The target is an extracellular solute-binding protein from Actinomycetota.

Target sequence: MKRKSFRIAISMVLALALTSNFTIAQAASKKPAQAQSAKDVGGLNALIKLAQKEGELNVIALPDYWANYGNIIKKFSEKYGIKVNSADPEASSAEELVAVRTLKGQSRMPDVVDVGLQFAVQGAQEGLWAPYKVSTWNDIPATAKDSAGLWYSDYGGYIAIGYDANLVKTPPKSFADLLNPIYKNQVALNGDPTSSNSAFLSVFATSVAAGKGLAGANNINFALEYWQKMKSSGNFVPVAATPATVEAGQTPILLDWDYLHAKYKGQSGKVDWKVVVPSDALLGGFYAQAVVKNSPHPAAARLWQEFLYSDEGQNMWLQGGARPIRLDALVKAKKHDKTAFALLPATPKGVTPVFPTLQQQLLAKALLTPAWPKL

Starting binder, a 65-residue minibinder: SNDGITEEERQEDIAETKENIEIAEDRIEYAEEGGKEDPEYYKPALRQFKIALRYAKKLLKEAEA

The two are predicted to dock like this:
Amino acid sequence: MKRKSFRIAISMVLALALTSNFTIAQAASKKPAQAQSAKDVGGLNALIKLAQKEGELNVIALPDYWANYGNIIKKFSEKYGIKVNSADPEASSAEELVAVRTLKGQSRMPDVVDVGLQFAVQGAQEGLWAPYKVSTWNDIPATAKDSAGLWYSDYGGYIAIGYDANLVKTPPKSFADLLNPIYKNQVALNGDPTSSNSAFLSVFATSVAAGKGLAGANNINFALEYWQKMKSSGNFVPVAATPATVEAGQTPILLDWDYLHAKYKGQSGKVDWKVVVPSDALLGGFYAQAVVKNSPHPAAARLWQEFLYSDEGQNMWLQGGARPIRLDALVKAKKHDKTAFALLPATPKGVTPVFPTLQQQLLAKALLTPAWPKL
Amino acid sequence: SNDGITEEERQEDIAETKENIEIAEDRIEYAEEGGKEDPEYYKPALRQFKIALRYAKKLLKEAEA
Repeated sequence: MKRKSFRIAISMVLALALTSNFTIAQAASKKPAQAQSAKDVGGLNALIKLAQKEGELNVIALPDYWANYGNIIKKFSEKYGIKVNSADPEASSAEELVAVRTLKGQSRMPDVVDVGLQFAVQGAQEGLWAPYKVSTWNDIPATAKDSAGLWYSDYGGYIAIGYDANLVKTPPKSFADLLNPIYKNQVALNGDPTSSNSAFLSVFATSVAAGKGLAGANNINFALEYWQKMKSSGNFVPVAATPATVEAGQTPILLDWDYLHAKYKGQSGKVDWKVVVPSDALLGGFYAQAVVKNSPHPAAARLWQEFLYSDEGQNMWLQGGARPIRLDALVKAKKHDKTAFALLPATPKGVTPVFPTLQQQLLAKALLTPAWPKL
Repeated sequence: SNDGITEEERQEDIAETKENIEIAEDRIEYAEEGGKEDPEYYKPALRQFKIALRYAKKLLKEAEA
């Protein structure tokens, strides 16, 4: 009775009435679209009921094979009785922002996004996100989230080289190896690096390798030299790689997230996909979640965030081979999936992971954007 | 955030952020000059450097608050 009611009577004390009126007006106006935490709608159980009343969730660019998203979507739908509408599974982060802008006011507008960090910042500056802080907010590093809750990192991985051993007879060991003309017509990216986060960070990884580390905000110039050689030699296949292009033998060498390479086995039995941790750079990166402002299902959007950042949701990304942002907290608490954790690729001894800062990524993207089409 | 870092590390982060602001401002000036001759080519670069500049200024404001 008392916990589900947002119609608390206002006190007659003037100072308390002004404070109570603001508090009661805030409680009476605790619509899901205005909630910045589960507490704002009366707690997680109240949020669940509001989301179930909405009955649907619109997600975008979440292929079933990507970081276990097929199972995550299924689990969320089964656990809460909410239909998940999954759109454009192979869309890029840039295309997610386009969909949010162009579908505004429509029933199919995305409720949430999962985008590269640079696109999370862009969307925040464009006013595309609503602020929301999940119950597990404090486990997210300060460098990995917007302080107002407009976006927050969710999972990541390392850039690795994958190849089909049936088509590639000399296994590459480094990014530098890929410049060898024996790889003619074989080297691909997971999309356009000006619009795809995985492709961008793959290109950034080649810059770290060629430049022997991060050289301030302008490190991307080494990648521009590298990819100029890659294109002029005929090694680059200008096809956005997918499981289908791998299956067809069209993209026999791929720079992509380590957790995706485990999924590129093909369906024909002809693909023998191998993964190499490059000897010349180990570059890590993350994606970010954001709640879309004025989305059709604001309670479901916020419940999706609570699910993804719960121990269960975090472990489901781990089961997909990705590194959930709360991994360190889960390991310290002994709440991580030990089997999935043990299956993560080992970091080679003497290789230090590099995580470019968001400032470094934004400046690198700004330099890359006009230059990449002219290569 | 500043949580879990030394004051020396915080000051190094501030100095790096100020350097990034200068880089973005210089690049915006360059793209604005180039945009006088070729606005369609330089407009995407200008947009991206403005995104980077706004983010760096936000971080600097938060660090100095």

The target's site is mostly helical, taking in Gln122, Gln125, Glu126 and the stretch from Leu358 to Lys374, with loops alongside. Two binder helices face it. All structures and outcomes here are computer predictions, with binding judged by how a model scores the interface.

## Variant 1

What happens when the binder has isoleucine in place of Tyr41, tyrosine in place of Ile51 and valine in place of Arg54, all on helix 2?

Result: Computed binding goes up. Tyr51 keeps isoleucine's contacts with target Gln122 and Gln125, and also packs against and hydrogen-bonds to Glu126. Val54 still meets target Gln125. Ile41 gives up a hydrogen bond to target Pro370's backbone, while binder Tyr42 gains one to target Lys374. No single change can take the credit, and all three enter the working design.

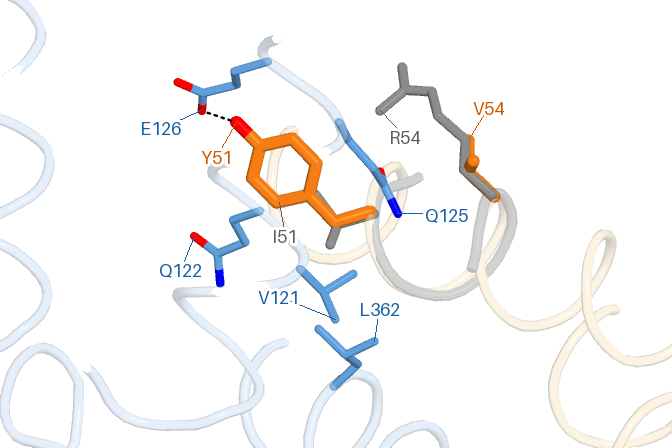
Tyrosine in place of Ile51 and valine in place of Arg54 near target Gln122, Gln125 and Glu126, with old side chains gray, new ones orange and the target blue. Only one of the repeated predictions is pictured each time, with dashes for its possible hydrogen bonds; the text follows the consensus of the predictions, so the two can differ.

## Variant 2

How does the binder fare with tryptophan in place of Glu16, serine in place of Tyr55 and glutamine in place of Ala56?

Result: The predicted effect is strongly negative, and no reliable pose emerges. Glu16 had hydrogen-bonded to target Gln360, and Ala56 only grazed Gln359. Serine is probably too small to replace Tyr55's ring against target Val121, Leu358, Gln359 and Leu362, though any of the changes could be responsible.

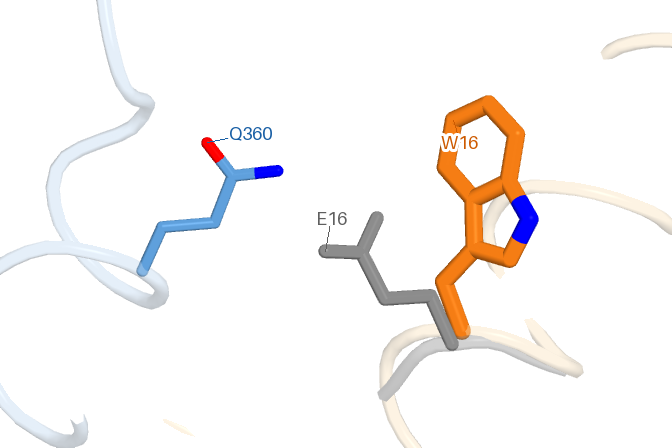
Tryptophan in place of Glu16 near target Gln360, overlaid on the earlier pose.

## Variant 3

Does lysine in place of Arg47, on binder helix 2, matter?

Result: The variant is far inferior by the score. Both side chains are positive, and neither holds a steady target contact here, so the contacts leave the drop unexplained.

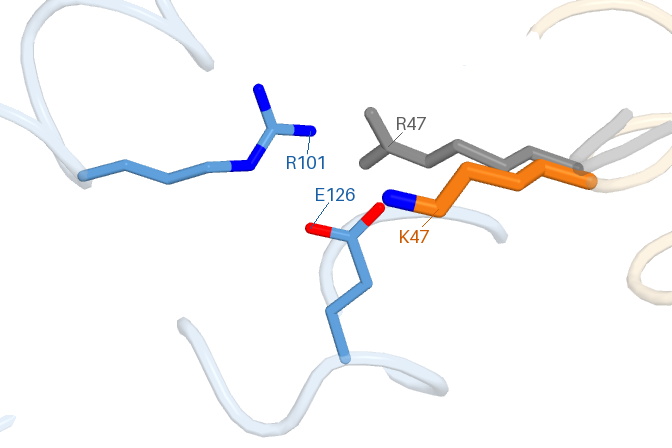
Lysine in place of Arg47, with target Arg101 and Glu126.

## Variant 4

What about asparagine in place of the binder's Ala56?

Result: Computed binding falls sharply, with no dependable pose. Alanine only brushed target Gln359. Nearby lie target Leu362 and Leu363, which may be poor company for a polar amide.

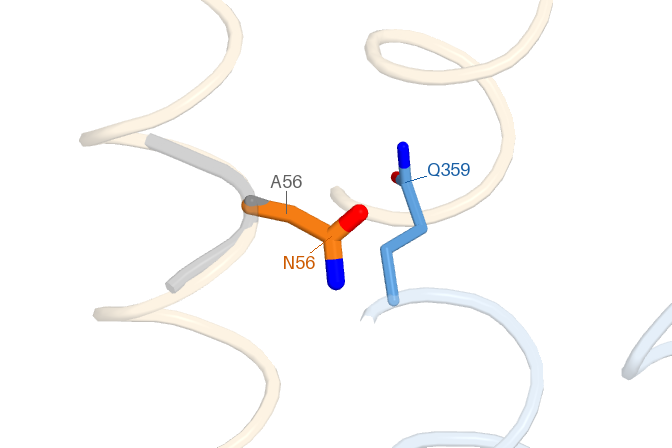
Asparagine in place of Ala56 near target Gln359, overlaid on the earlier pose.

## Variant 5

What does glutamate in place of Tyr30, on binder helix 1, do?

Result: The change is computed to be favorable and joins the working design. Neither residue steadily touches the target, so the contacts offer no reason for the gain.

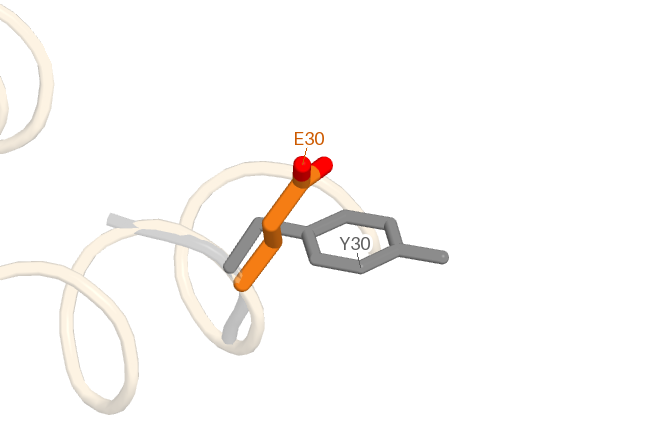
Glutamate in place of Tyr30, with no target residue close enough to draw.

## Variant 6

What if the binder has tyrosine in place of Glu16, glutamate in place of Ile41 and leucine in place of Gln48?

Result: The score rates it far inferior. Tyr16 exchanges a hydrogen bond to target Gln360 for one to Asn218. Glu41 forms a salt bridge with target Lys374 but leaves Pro370, and binder Tyr42 loses its bond to that lysine. Leu48 still packs but cannot keep glutamine's hydrogen bond to target Gln122. The new contacts apparently fail to repay the losses.

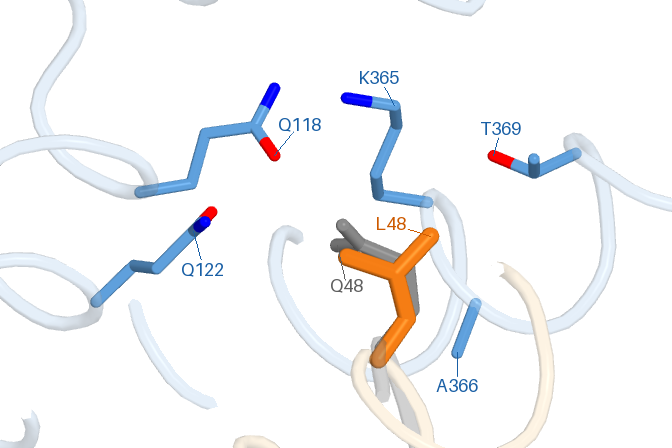
Leucine in place of Gln48 among target Gln122, Lys365, Ala366 and Thr369.

## Variant 7

How do aspartate in place of Glu19, alanine in place of Ile23 and arginine in place of Tyr51 affect the binder?

Result: They are computed to be very unfavorable, leaving the pose uncertain. Glu19 had only skimmed target Gly216, but Ile23 rested against Gly216, Ala217 and Leu363. Shrinking it, and removing the ring beside target Glu126, plausibly costs packing on both helices.

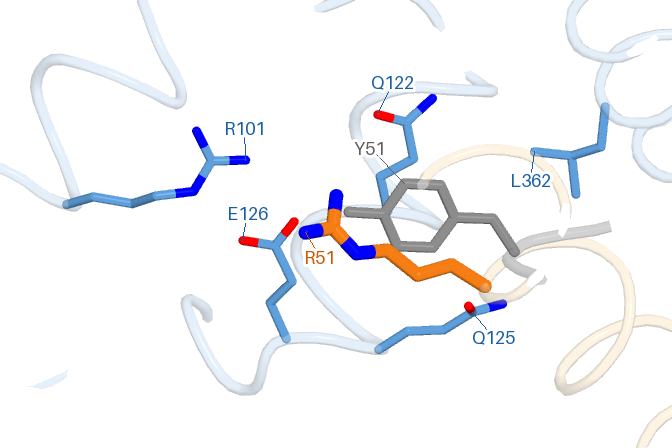
Arginine in place of Tyr51 near target Gln122, Gln125 and Glu126, overlaid on the earlier pose.

## Variant 8

What follows from giving the binder proline in place of Glu16, glutamine in place of Glu19 and lysine in place of Tyr51?

Result: Computed binding drops steeply, and the model cannot place the binder with confidence. Proline may disrupt helix 1 and cannot reproduce Glu16's bond to target Gln360, while lysine lacks Tyr51's flat packing surface. Their effects cannot be separated.

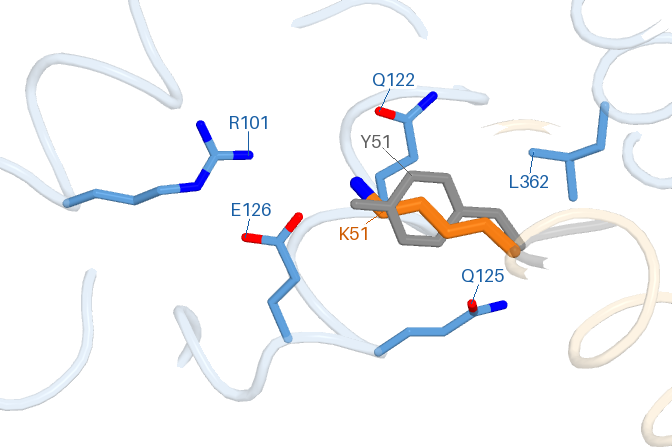
Lysine in place of Tyr51 near target Gln122, Gln125 and Glu126, overlaid on the earlier pose.

## Variant 9

What happens to the binder with leucine in place of Ile5, leucine in place of Asp13 and phenylalanine in place of Ala56?

Result: The predicted effect is positive, and all three changes are carried forward. Leu5, in a loop, makes no steady contact, and Leu13 just reaches target Gln359. Phe56 packs against target Gln359 and Leu363, while binder Phe49 leaves Leu363. The ring may fill space that alanine left open, although this variant does not isolate it.

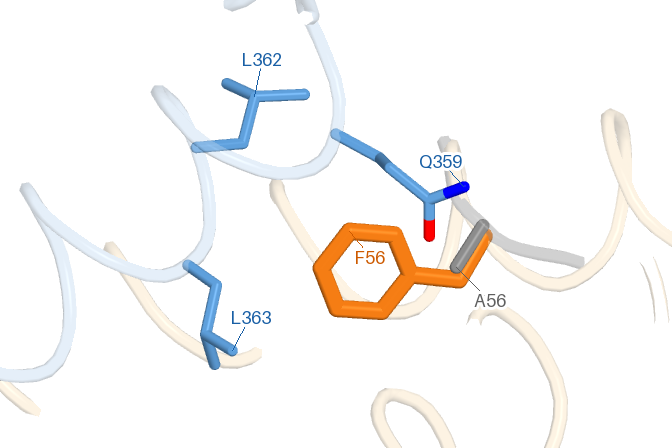
Phenylalanine in place of Ala56 beside target Gln359, Leu362 and Leu363.

## Variant 10

How does the binder respond to glutamate in place of Asn20, glutamate in place of Tyr42 and histidine in place of Tyr51?

Result: The predicted effect is heavily negative, with no trustworthy pose. The three original side chains had hydrogen-bonded to target Gln359, Lys374 and Glu126 respectively, and each also packed. Disturbing all three at once may be too much.

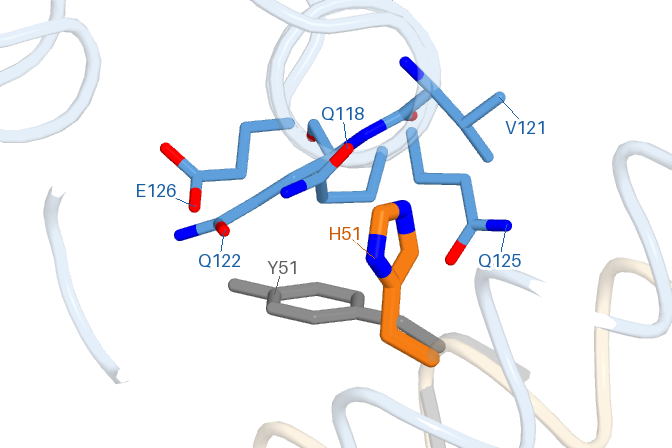
Histidine in place of Tyr51 near target Gln122, Gln125 and Glu126, overlaid on the earlier pose.

## Variant 11

What does asparagine in place of the binder's Phe56 do alone?

Result: Computed binding goes far down. Packing against target Gln359 and Leu363 vanishes, and asparagine finds no steady partner. The pose shifts, with binder Ile41 and Tyr42 losing their packing on target Pro373 and Lys374 respectively. The ring thus seems to help seat the whole helix.

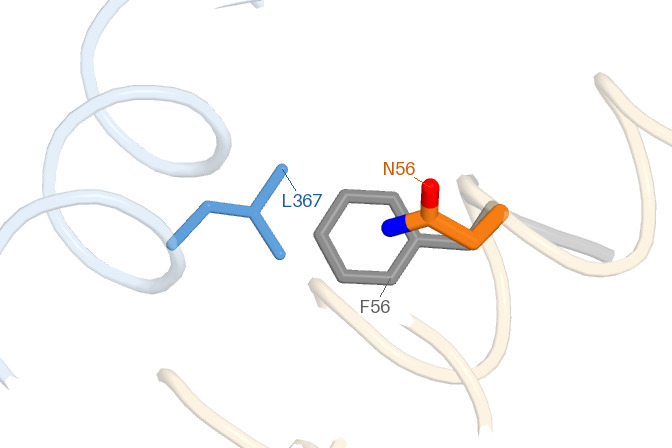
Asparagine in place of Phe56, with target Leu367 and the old binder overlaid on the new pose.

## Variant 12

And arginine in place of the binder's Phe56?

Result: This is computed to be highly unfavorable, and no convincing pose forms. Arginine is large but charged, which suggests that size alone cannot replace a nonpolar ring against target Leu363.

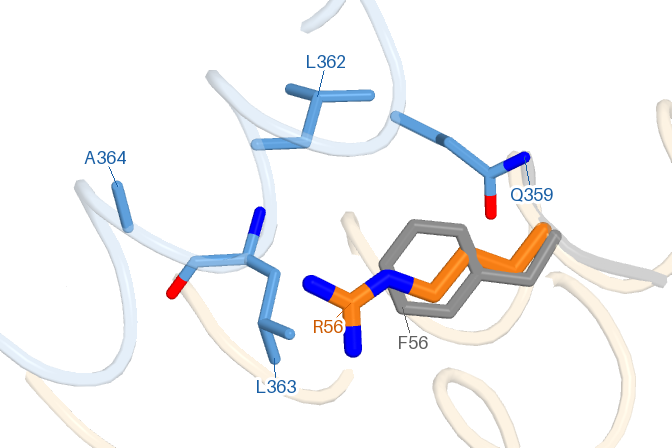
Arginine in place of Phe56 near target Gln359, Leu362 and Leu363, overlaid on the earlier pose.

## Variant 13

What if the binder carries alanine in place of Asn20, leucine in place of Phe49 and arginine in place of Tyr51?

Result: By the score, the variant is much inferior. Ala20 loses the hydrogen bond to target Gln359 and the contact with Leu363. Leu49 keeps target Ala366 but falls short of Leu367. Arg51 forms a salt bridge with target Glu126, which apparently does not offset the thinner packing.

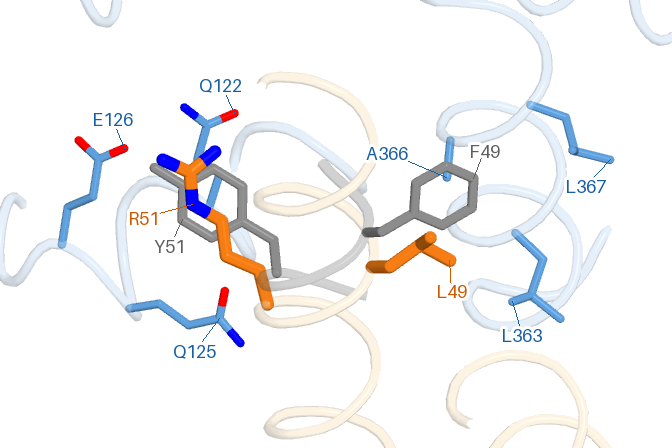
Arginine in place of Tyr51 and leucine in place of Phe49, with target Glu126, Ala366 and Leu367.

## Variant 14

How does the binder do with phenylalanine in place of Glu16, arginine in place of Glu19 and leucine in place of Phe56?

Result: Predicted binding plunges, and the pose is unresolved. The glutamates had hydrogen-bonded to target Gln360 and the backbone of Ala217, and losing those bonds may contribute. Leucine is nonpolar but smaller than phenylalanine, and its own effect is unknown.

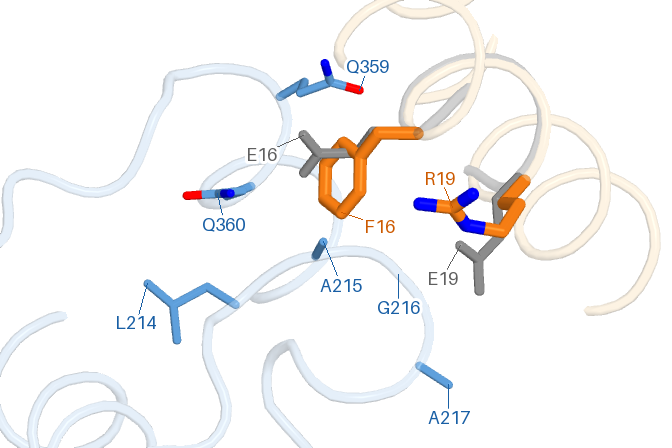
Phenylalanine in place of Glu16 and arginine in place of Glu19 near target Ala217 and Gln360, overlaid on the earlier pose.

## Variant 15

What comes of serine in place of Ile23, glutamate in place of Tyr42 and threonine in place of Phe56 in the binder?

Result: Computed binding goes down. Ser23 only grazes target Asn218 and Leu363, where isoleucine packed on Gly216 and Leu363. Glu42 trades tyrosine's packing on target Pro370 and Lys374 for a salt bridge to the lysine. Thr56 keeps target Gln359 but loses Leu363. Reduced nonpolar contact is a likely cause.

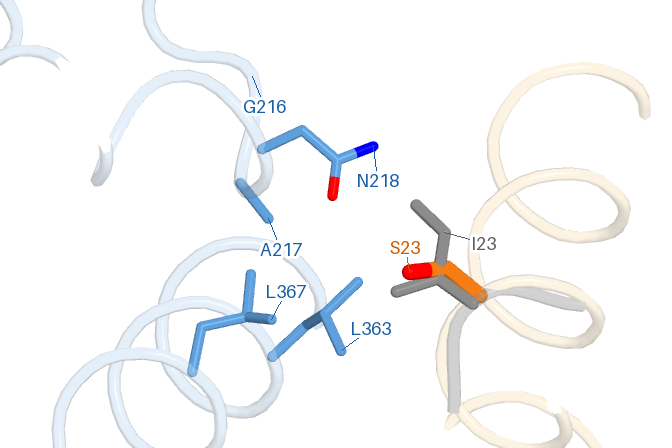
Serine in place of Ile23 near target Gly216, Asn218 and Leu363.

## What the target wants

The best design is variant 9, which includes the changes from variants 1 and 5. It is far superior to the start by the score, with a confidently predicted interface.

Final sequence: SNDGLTEEERQELIAETKENIEIAEDRIEEAEEGGKEDPEIYKPALRQFKYALVYFKKLLKEAEA

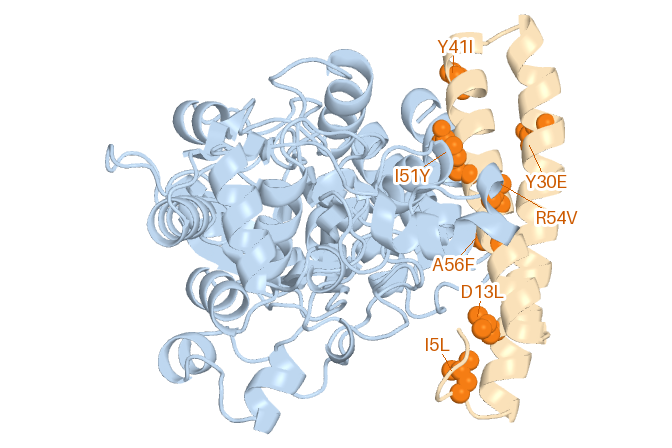
The final complex, with the target pale blue, the binder pale orange and side chains that differ from the start as orange spheres.

The predictions favor large nonpolar side chains over the target's leucines at 358, 362, 363 and 367, supplied by binder Ile23, Phe49, Tyr55 and Phe56. Position 56 has the most direct evidence: asparagine and arginine there each greatly lower computed binding.

Around this core, the favored design pairs packing with hydrogen bonds. Binder Tyr51 meets target Glu126, and Tyr42 meets Lys374, with Ile41 packing alongside. On binder helix 1, Thr17 and Asn20 bond to target Gln359, Glu16 to Gln360 and Glu19 to the Ala217 backbone. Support for these comes from grouped changes or the modelled contacts alone.

The predictions argue against shrinking the core side chains or trading packing for salt bridges. They also favor keeping binder Arg47 and Glu30, for reasons the contacts do not reveal.